Substitutions in an antibody Fv directed at a MafI family immunity protein

The target was a MafI family immunity protein from Shewanella: MKAGFKVKNIDEQIRNLLASATCGLSDFDVKNASEFIDHNEFGVAFELICDQLYENESQISSELIADISRIAKLMQLEDNSWSFLKENVG

The starting binder was an antibody Fv: VH: EVQLVESGGGLVQPGGSLRLSCVASGLTLSDYAMSWVRQAPGKGLEWVSAISGSEGRTYYSDSVKGRFTISRDSSMNTLYLQMDSLRVEDTAVYFCARGRPRSRISPYQLSSYLDYWGQGTLVTVSS VL: QSVVTQPPSVSAAPGQKVTISCSGGSFGPNGRSVSWYQQLPGTAPKLLIYDKNKRPSGIPDRFSGSKSGTSATLDITGLQTGDEADYYCGTLDRSTMSGVFGGGTKLTVL

This is the structural model for those sequences.
Amino acid sequence: MKAGFKVKNIDEQIRNLLASATCGLSDFDVKNASEFIDHNEFGVAFELICDQLYENESQISSELIADISRIAKLMQLEDNSWSFLKENVG
Amino acid sequence: EVQLVESGGGLVQPGGSLRLSCVASGLTLSDYAMSWVRQAPGKGLEWVSAISGSEGRTYYSDSVKGRFTISRDSSMNTLYLQMDSLRVEDTAVYFCARGRPRSRISPYQLSSYLDYWGQGTLVTVSS
Amino acid sequence: QSVVTQPPSVSAAPGQKVTISCSGGSFGPNGRSVSWYQQLPGTAPKLLIYDKNKRPSGIPDRFSGSKSGTSATLDITGLQTGDEADYYCGTLDRSTMSGVFGGGTKLTVL
Repeated sequence: MKAGFKVKNIDEQIRNLLASATCGLSDFDVKNASEFIDHNEFGVAFELICDQLYENESQISSELIADISRIAKLMQLEDNSWSFLKENVG
Repeated sequence: EVQLVESGGGLVQPGGSLRLSCVASGLTLSDYAMSWVRQAPGKGLEWVSAISGSEGRTYYSDSVKGRFTISRDSSMNTLYLQMDSLRVEDTAVYFCARGRPRSRISPYQLSSYLDYWGQGTLVTVSS
Repeated sequence: QSVVTQPPSVSAAPGQKVTISCSGGSFGPNGRSVSWYQQLPGTAPKLLIYDKNKRPSGIPDRFSGSKSGTSATLDITGLQTGDEADYYCGTLDRSTMSGVFGGGTKLTVL
């Protein structure tokens, strides 16, 4: 077992991310992400949020991109899972 | 350098079967969405099937659903298309193509683009 | 079955500009999921444009793409005889979870 990766309250962290991202997502995407979180599919929810922010060309605050980066690290995801969103910052 | 090399095409009678292979080099197949695309002689491109990256979720066009099966073997870095119950209208050059990286199990993760293509392998279905 | 429509052919003289259109209900009005491919005679398709307007490395800037609503375009400026090819648009139809190509456009350089 790898020591050092244990994410307590990852569901709370992903829900907070979803709440922060809501203005850049459709109601359909928010509902689907929430359902994935409810079923402990946190990786899928994270990916859906990032992909749909990109697809919708949503403007992403520096605070939101920092939260996305931090959560990706907590989940031990590679940078390419979210780094494409850097073009939408501003 | 990324390379995709298809093989396994040939002449087969209607109702027959073939298995196409696509051997990849310069990439790890499970890091990408992968697709099969076909082109009948003198016709346009038709998407056939796709498999998502690490989780291996599969997708099929309505024209092949139930008859074709996409799969991959990570140890051989090879993509497959098992084609059963072949019909004359399945006659085409079949291309293997690489999609976007890091396709996940999200329903939004089918690749919207294909950036590297093999040379194709010809399948002829004729009596 | 989703349909994406392209003109069957276009033509122009060397040095001119051509525009190839691609439209259909498979495009989302606000999405960026459009790709364009060049297929030279006897060869595999080659990606020219992805995410509606981005060029892969090695594709010159005289190729450009755009999308507005359910319609997308590929522009080719400074037309060269080597540009004679078939051109396809591609997209993802999220309602059927399938890839879709347009019917293709033959470009003739006169």

The site was largely helical and rich in acidic side chains. Below, H: and L: mark the binder's heavy and light chains, and residues without a prefix belong to the target. Numbering runs sequentially along each chain and follows no antibody scheme. However plausible they look, all structures and binding effects here were computed, not measured.

At the start, the light chain made the steady contacts. L:R32 lay against Y54, E55 and E57, while L:S33 and L:R94 engaged E55. L:D51 and L:K54 hydrogen-bonded to Y54, L:K52 paired with E57, and L:K54 also paired with E87. Each round altered the running best and was compared with it, and only improvements were carried forward.

Round 1. Given H:S106H, the binder was predicted to bind worse. H:S106, in CDR-H3, only grazed L48, and the histidine variant could not be placed reliably on the target. The ring may have been awkward to accommodate, but so slight a contact explained little.

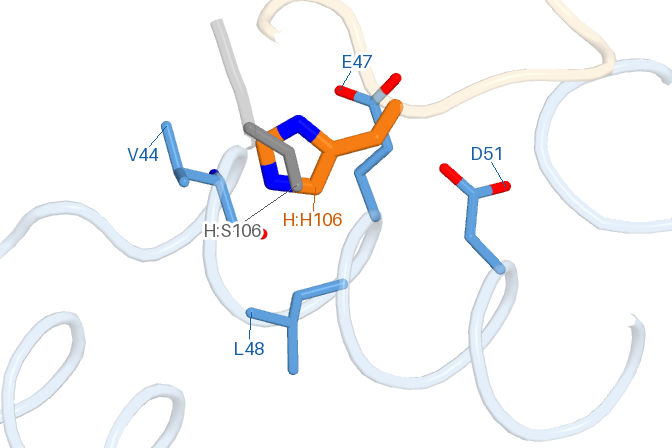
H:S106H is overlaid on the earlier pose near V44, E47, L48 and D51, with the old side chain gray, the new one orange and target residues blue. Each close-up shows one of several predicted models, with close polar atoms joined by dashes; only those that persist from model to model count as bonds in the text.

Round 2. For L:K52L, predicted binding moved sharply downward. The lysine, in CDR-L2, had formed a salt bridge with E57, and the variant had no trustworthy pose. Leucine keeps an aliphatic chain but has no charge to offer a carboxylate, so the ion pair was probably what mattered.

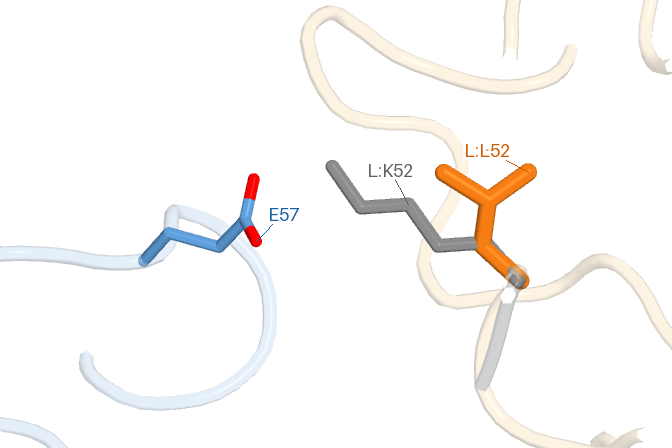
L:K52L is shown beside E57, with the variant laid onto the earlier pose.

Round 3. Modelled binding after H:S106K + H:Y108F remained comparable. The lysine made no lasting contact where serine had brushed L48. The phenylalanine, unlike the disengaged tyrosine, settled against G43, V44 and E47 and made a backbone hydrogen bond to E47. The pose shifted, bringing H:R102 against Y54 and F84 and into a salt bridge with E55. These contacts brought no net gain, and neither substitution was kept.

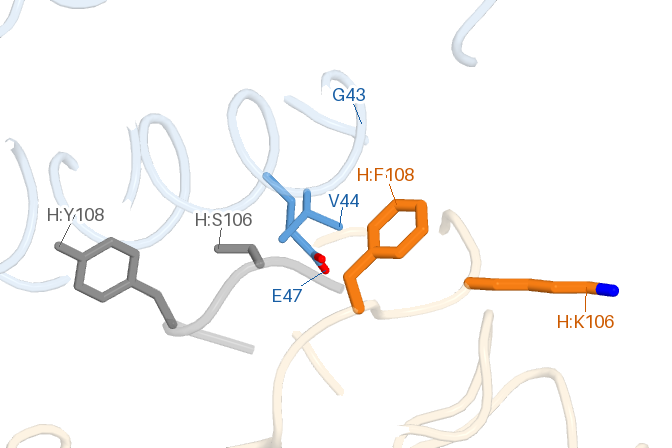
H:S106K + H:Y108F is shown with G43, V44 and E47, with the old binder laid onto the new pose.

Round 4. After L:D51P, the binder was expected to bind more loosely. The aspartate had rested against Y54 and hydrogen-bonded to it, whereas the variant's placement was uncertain. A proline side chain cannot accept that bond, and its ring may also have strained CDR-L2.

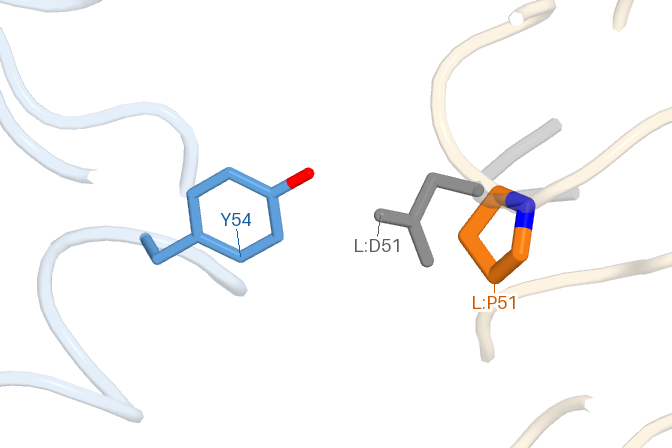
L:D51P is overlaid on the earlier pose beside Y54.

Round 5. Consider L:R32M, which greatly worsened predicted binding. Besides lying across Y54, E55 and E57, this CDR-L1 arginine had hydrogen-bonded to the side chain and backbone of Y54, paired with E57 and bonded to E55 through its own backbone. No dependable pose emerged with methionine. Since methionine is also long and flexible, the missing guanidinium was the likely cause.

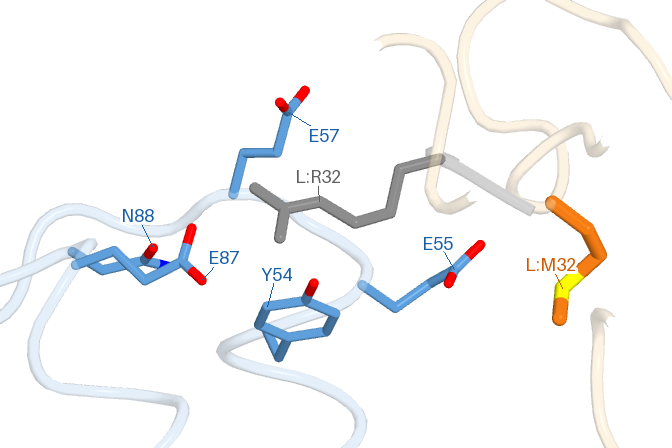
L:R32M is overlaid on the earlier pose among Y54, E55, E57, E87 and N88.

Round 6. Given L:G31L, the binder was predicted to bind much as before. The glycine had skimmed E55, and the leucine only skimmed E55 and N56. Elsewhere H:Q109 came against D51 and L:R32 hydrogen-bonded to N88. The position seemed too peripheral for added bulk to pay, and the glycine stayed.

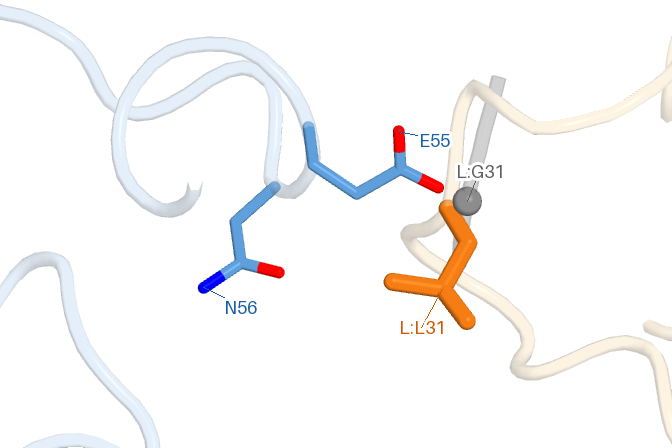
L:G31L is shown next to E55 and N56.

Round 7. With H:R104P, the computed direction of binding was downward. The arginine had no persistent target contact and the variant had no clear pose, so contacts did not explain the loss. Proline may have restricted the shapes available to CDR-H3.

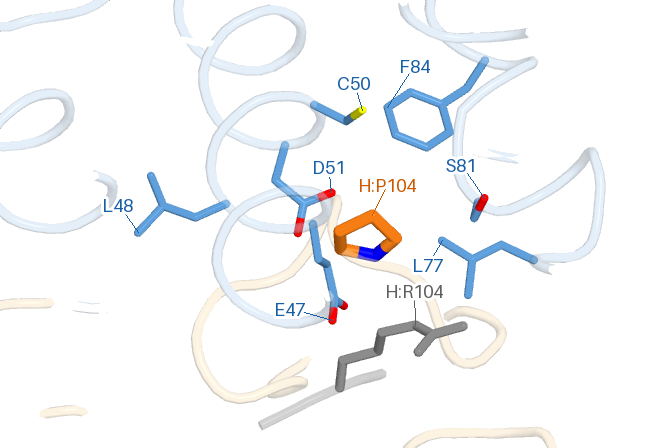
H:R104P is overlaid on the earlier pose near target residues including E47, D51, L77 and F84.

Round 8. Predicted binding after H:S103I stayed about level. Neither serine nor isoleucine held on to the target, although L:N30 now leaned on N56 and L:R32 hydrogen-bonded to N88. A larger hydrophobic group apparently had nothing to bury itself against here, and it was not retained.

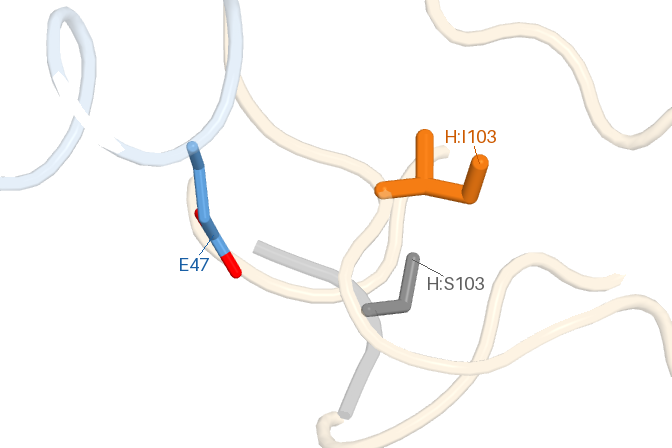
H:S103I is shown with E47.

Round 9. After L:K54D, the binder was expected to bind far more loosely. The lysine had hydrogen-bonded to Y54 and formed a salt bridge with E87, and the variant could not be positioned with any certainty. Reversing the charge presumably turned attraction to E87 into repulsion, with a side chain too short to replace the bond to Y54.

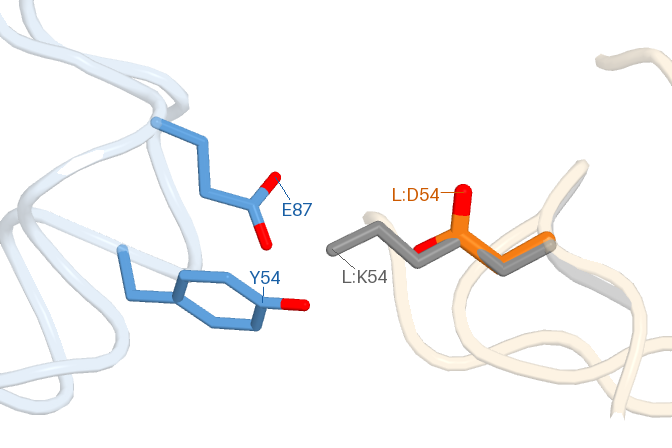
L:K54D is overlaid on the earlier pose beside Y54 and E87.

Round 10. Next came H:S106P, which worsened modelled binding. The serine's contact with L48 had been marginal, and proline, like histidine before it, left the pose unresolved. Both results may have reflected the conformation of the loop more than the loss of that contact.

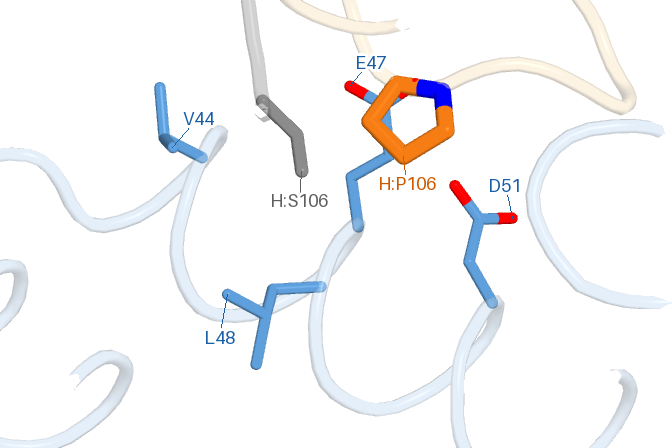
H:S106P is overlaid on the earlier pose near V44, E47, L48 and D51.

Round 11. Given H:Y108G, the binder was predicted to bind about as well as before. Neither residue engaged the target steadily, which suggested that the aromatic ring contributed little in this version of the loop. The starting design remained the running best.

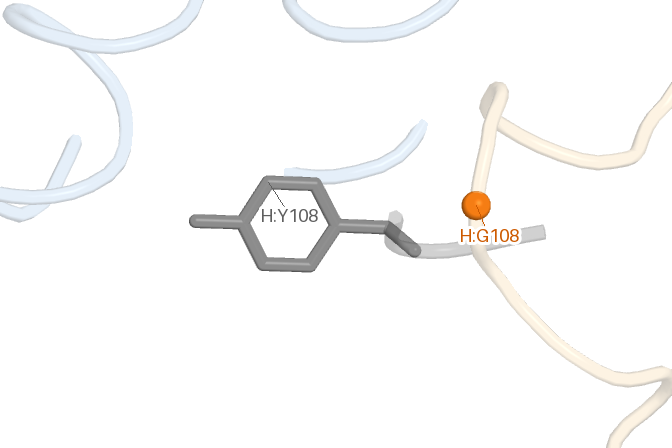
H:Y108G is shown with the old binder laid onto the new pose and no target residue near enough to draw.

Round 12. For H:P107G, predicted binding moved upward. The proline had made no stable contact, the glycine just reached E47, and elsewhere L:R94 gained a salt bridge with D29. So faint a local contact was unlikely to explain the gain alone. More plausibly, a freer backbone let CDR-H3 settle differently against the target. This variant became the running best.

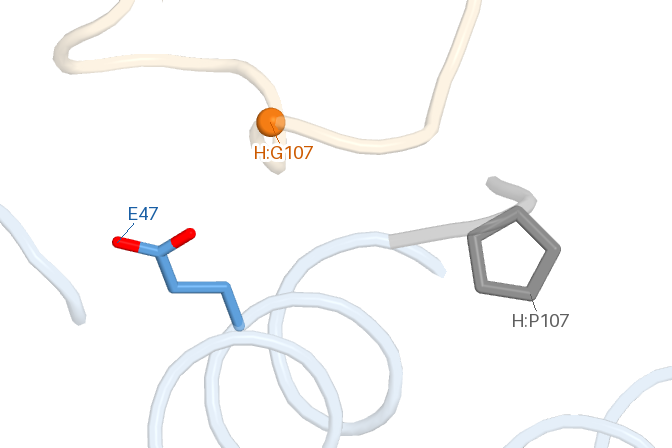
H:P107G is shown near E47, with the old binder laid onto the new pose.

Round 13. Computed binding after H:R104N + H:S106D improved. In the new running best, H:R104 had rested on F84, while H:S106 lay against E47 and made a backbone hydrogen bond to D51. The asparagine instead sat against E47 and hydrogen-bonded to it. The aspartate nestled against V44 and bonded to its backbone, despite coming close to the like charge of E47. The backbone of H:Y108 also gained a bond to E47, and L:R32 lost one to Y54. Short polar side chains may have helped seat the loop on the helix, but neither substitution could be credited separately. Both were carried forward.

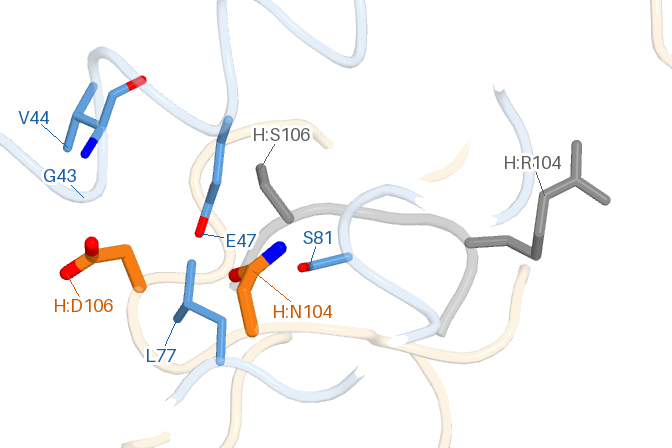
H:R104N + H:S106D is shown with G43, V44, E47, L77 and S81, with the old binder laid onto the new pose.

Round 14. After L:S33D + L:R94T, the binder was expected to bind much more weakly. L:S33 had hydrogen-bonded to E55 through both backbone and side chain. L:R94, in CDR-L3, had paired with D29 and lain against Q52, hydrogen-bonding to it. The variant gave no credible pose. An added carboxylate beside E55 and a lost positive charge beside D29 could each have hurt, and this round did not separate them.

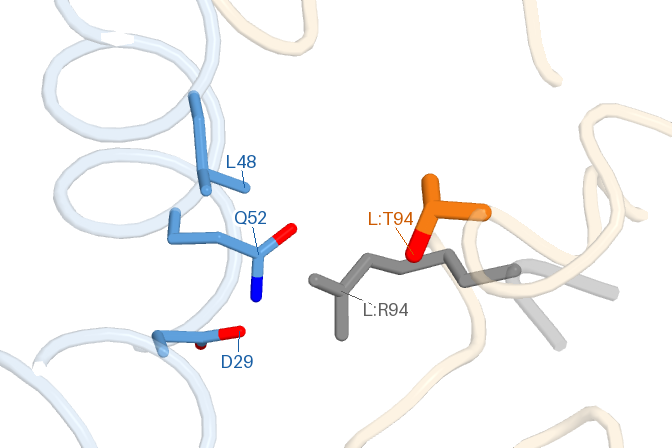
L:R94T is overlaid on the earlier pose near D29, L48 and Q52.

Round 15. Consider L:R94Y, which worsened predicted binding by a wide margin. Tyrosine still rested on Q52 but made neither the hydrogen bond to it nor the salt bridge with D29. In the heavy chain, H:N104 lost its hold on E47 and H:D106 its bond to the V44 backbone. This single substitution suggested that packing alone could not replace the arginine's charge and hydrogen bonding.

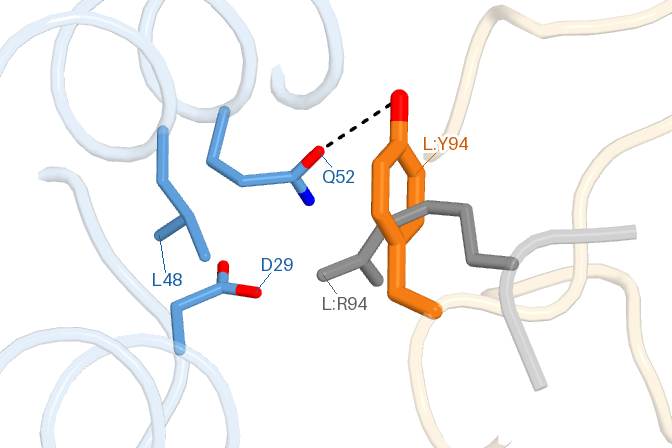
L:R94Y is shown with D29, L48 and Q52.

Round 16. Given H:Q109I, the binder was predicted to bind better. Glutamine had leaned on D51, whereas isoleucine lay against both E47 and D51 and made a backbone hydrogen bond to E47. L:R94 gained salt bridges with D51 and E55 and lay along the latter, although H:N104 let go of E47 and L:R32 lost its bond to the Y54 backbone. The branched side chain may have steadied the loop while covering the aliphatic parts of those acidic residues. It joined the running best.

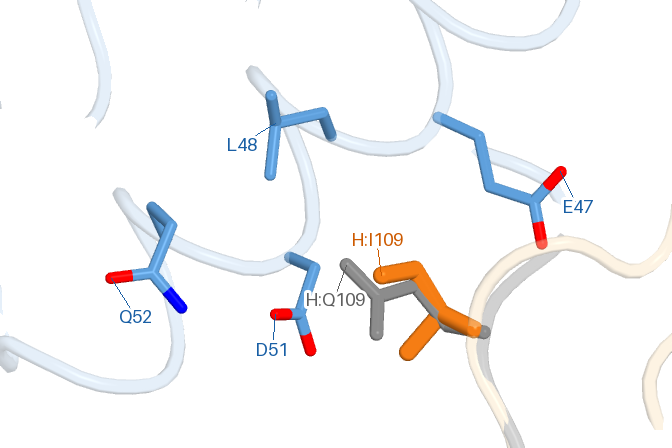
H:Q109I is shown among E47, L48, D51 and Q52.

Round 17. With H:G107D, modelled binding went down. The glycine backbone had by now formed a hydrogen bond to E47, and aspartate kept no lasting target contact. Repulsion from E47 may have contributed, but glycine had also outperformed proline, which pointed to a need for a small, flexible residue.

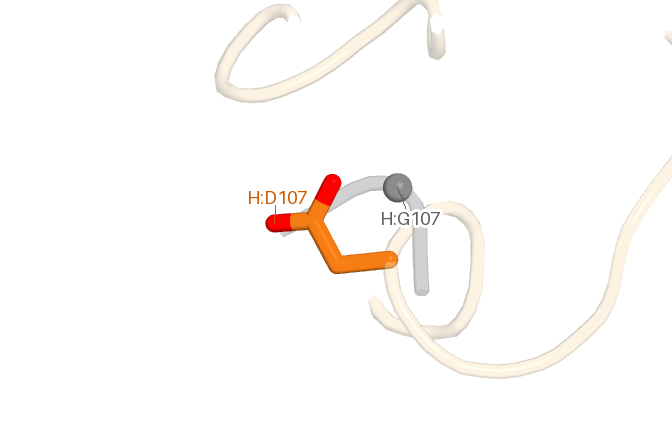
H:G107D is shown with the old binder laid onto the new pose and no target residue close enough to appear.

Round 18. Predicted binding after H:R102K + L:N30E deteriorated sharply. The lysine made a backbone hydrogen bond to N80, which arginine had only brushed. The glutamate grazed E55 and N56, as asparagine had, and also E57. H:R100 gained a salt bridge with D51 while L:R94 lost its own, and L:R32 regained its bond to the Y54 backbone. Extra negative charge near E55 and E57 was a plausible cause, but the substitutions were not tested apart.

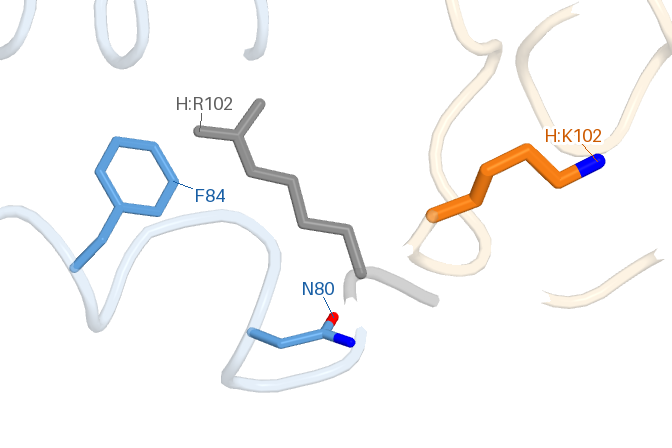
H:R102K is shown with N80 and F84.

The best design overall came from round 16 and carried H:R104N + H:S106D + H:P107G + H:Q109I. It was predicted to bind far better than the start, with a confidently modelled interface.

Its sequence was: VH: EVQLVESGGGLVQPGGSLRLSCVASGLTLSDYAMSWVRQAPGKGLEWVSAISGSEGRTYYSDSVKGRFTISRDSSMNTLYLQMDSLRVEDTAVYFCARGRPRSNIDGYILSSYLDYWGQGTLVTVSS VL: QSVVTQPPSVSAAPGQKVTISCSGGSFGPNGRSVSWYQQLPGTAPKLLIYDKNKRPSGIPDRFSGSKSGTSATLDITGLQTGDEADYYCGTLDRSTMSGVFGGGTKLTVL

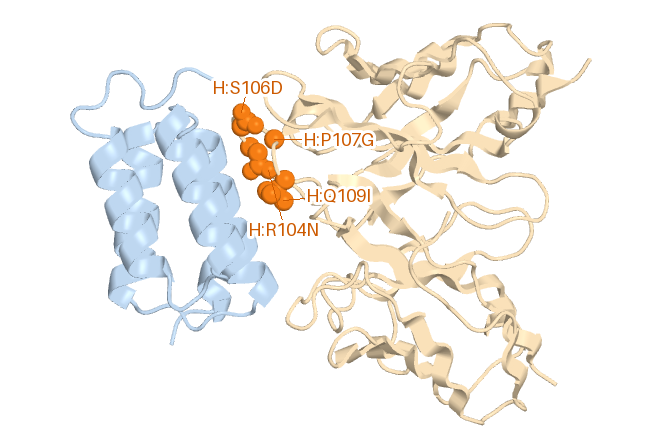
The final complex is shown with the target pale blue, the binder pale orange and the side chains that differ from the start as orange spheres.

Against this target, the predictions favored a light chain that met the acidic surface with positive charge. In the final model, L:R32 and L:K54 paired with E87, L:K52 with E57, and L:R94 with D51 and E55. Every replacement tried at those positions carried a large predicted cost. Short hydrogen-bonding side chains completed the patch, with L:S33 on E55 and L:D51 on Y54.

In CDR-H3, the predictions favored a loop that presented its backbone to E47 through H:G107, H:Y108 and H:I109. That meant glycine at H:107, a branched hydrophobic residue at H:109, and the short polar H:N104 and H:D106, which were supported only as a pair. H:Y108 ended against F36 and V44, although its ring had seemed dispensable in the starting loop. The changes to avoid were removing or reversing the light chain's interfacial positive charges, proline at L:51, H:104 or H:106, histidine at H:106, and aspartate at H:107. Acidic side chains were not excluded everywhere, since the best design held H:D106 against V44, close to both E41 and E47.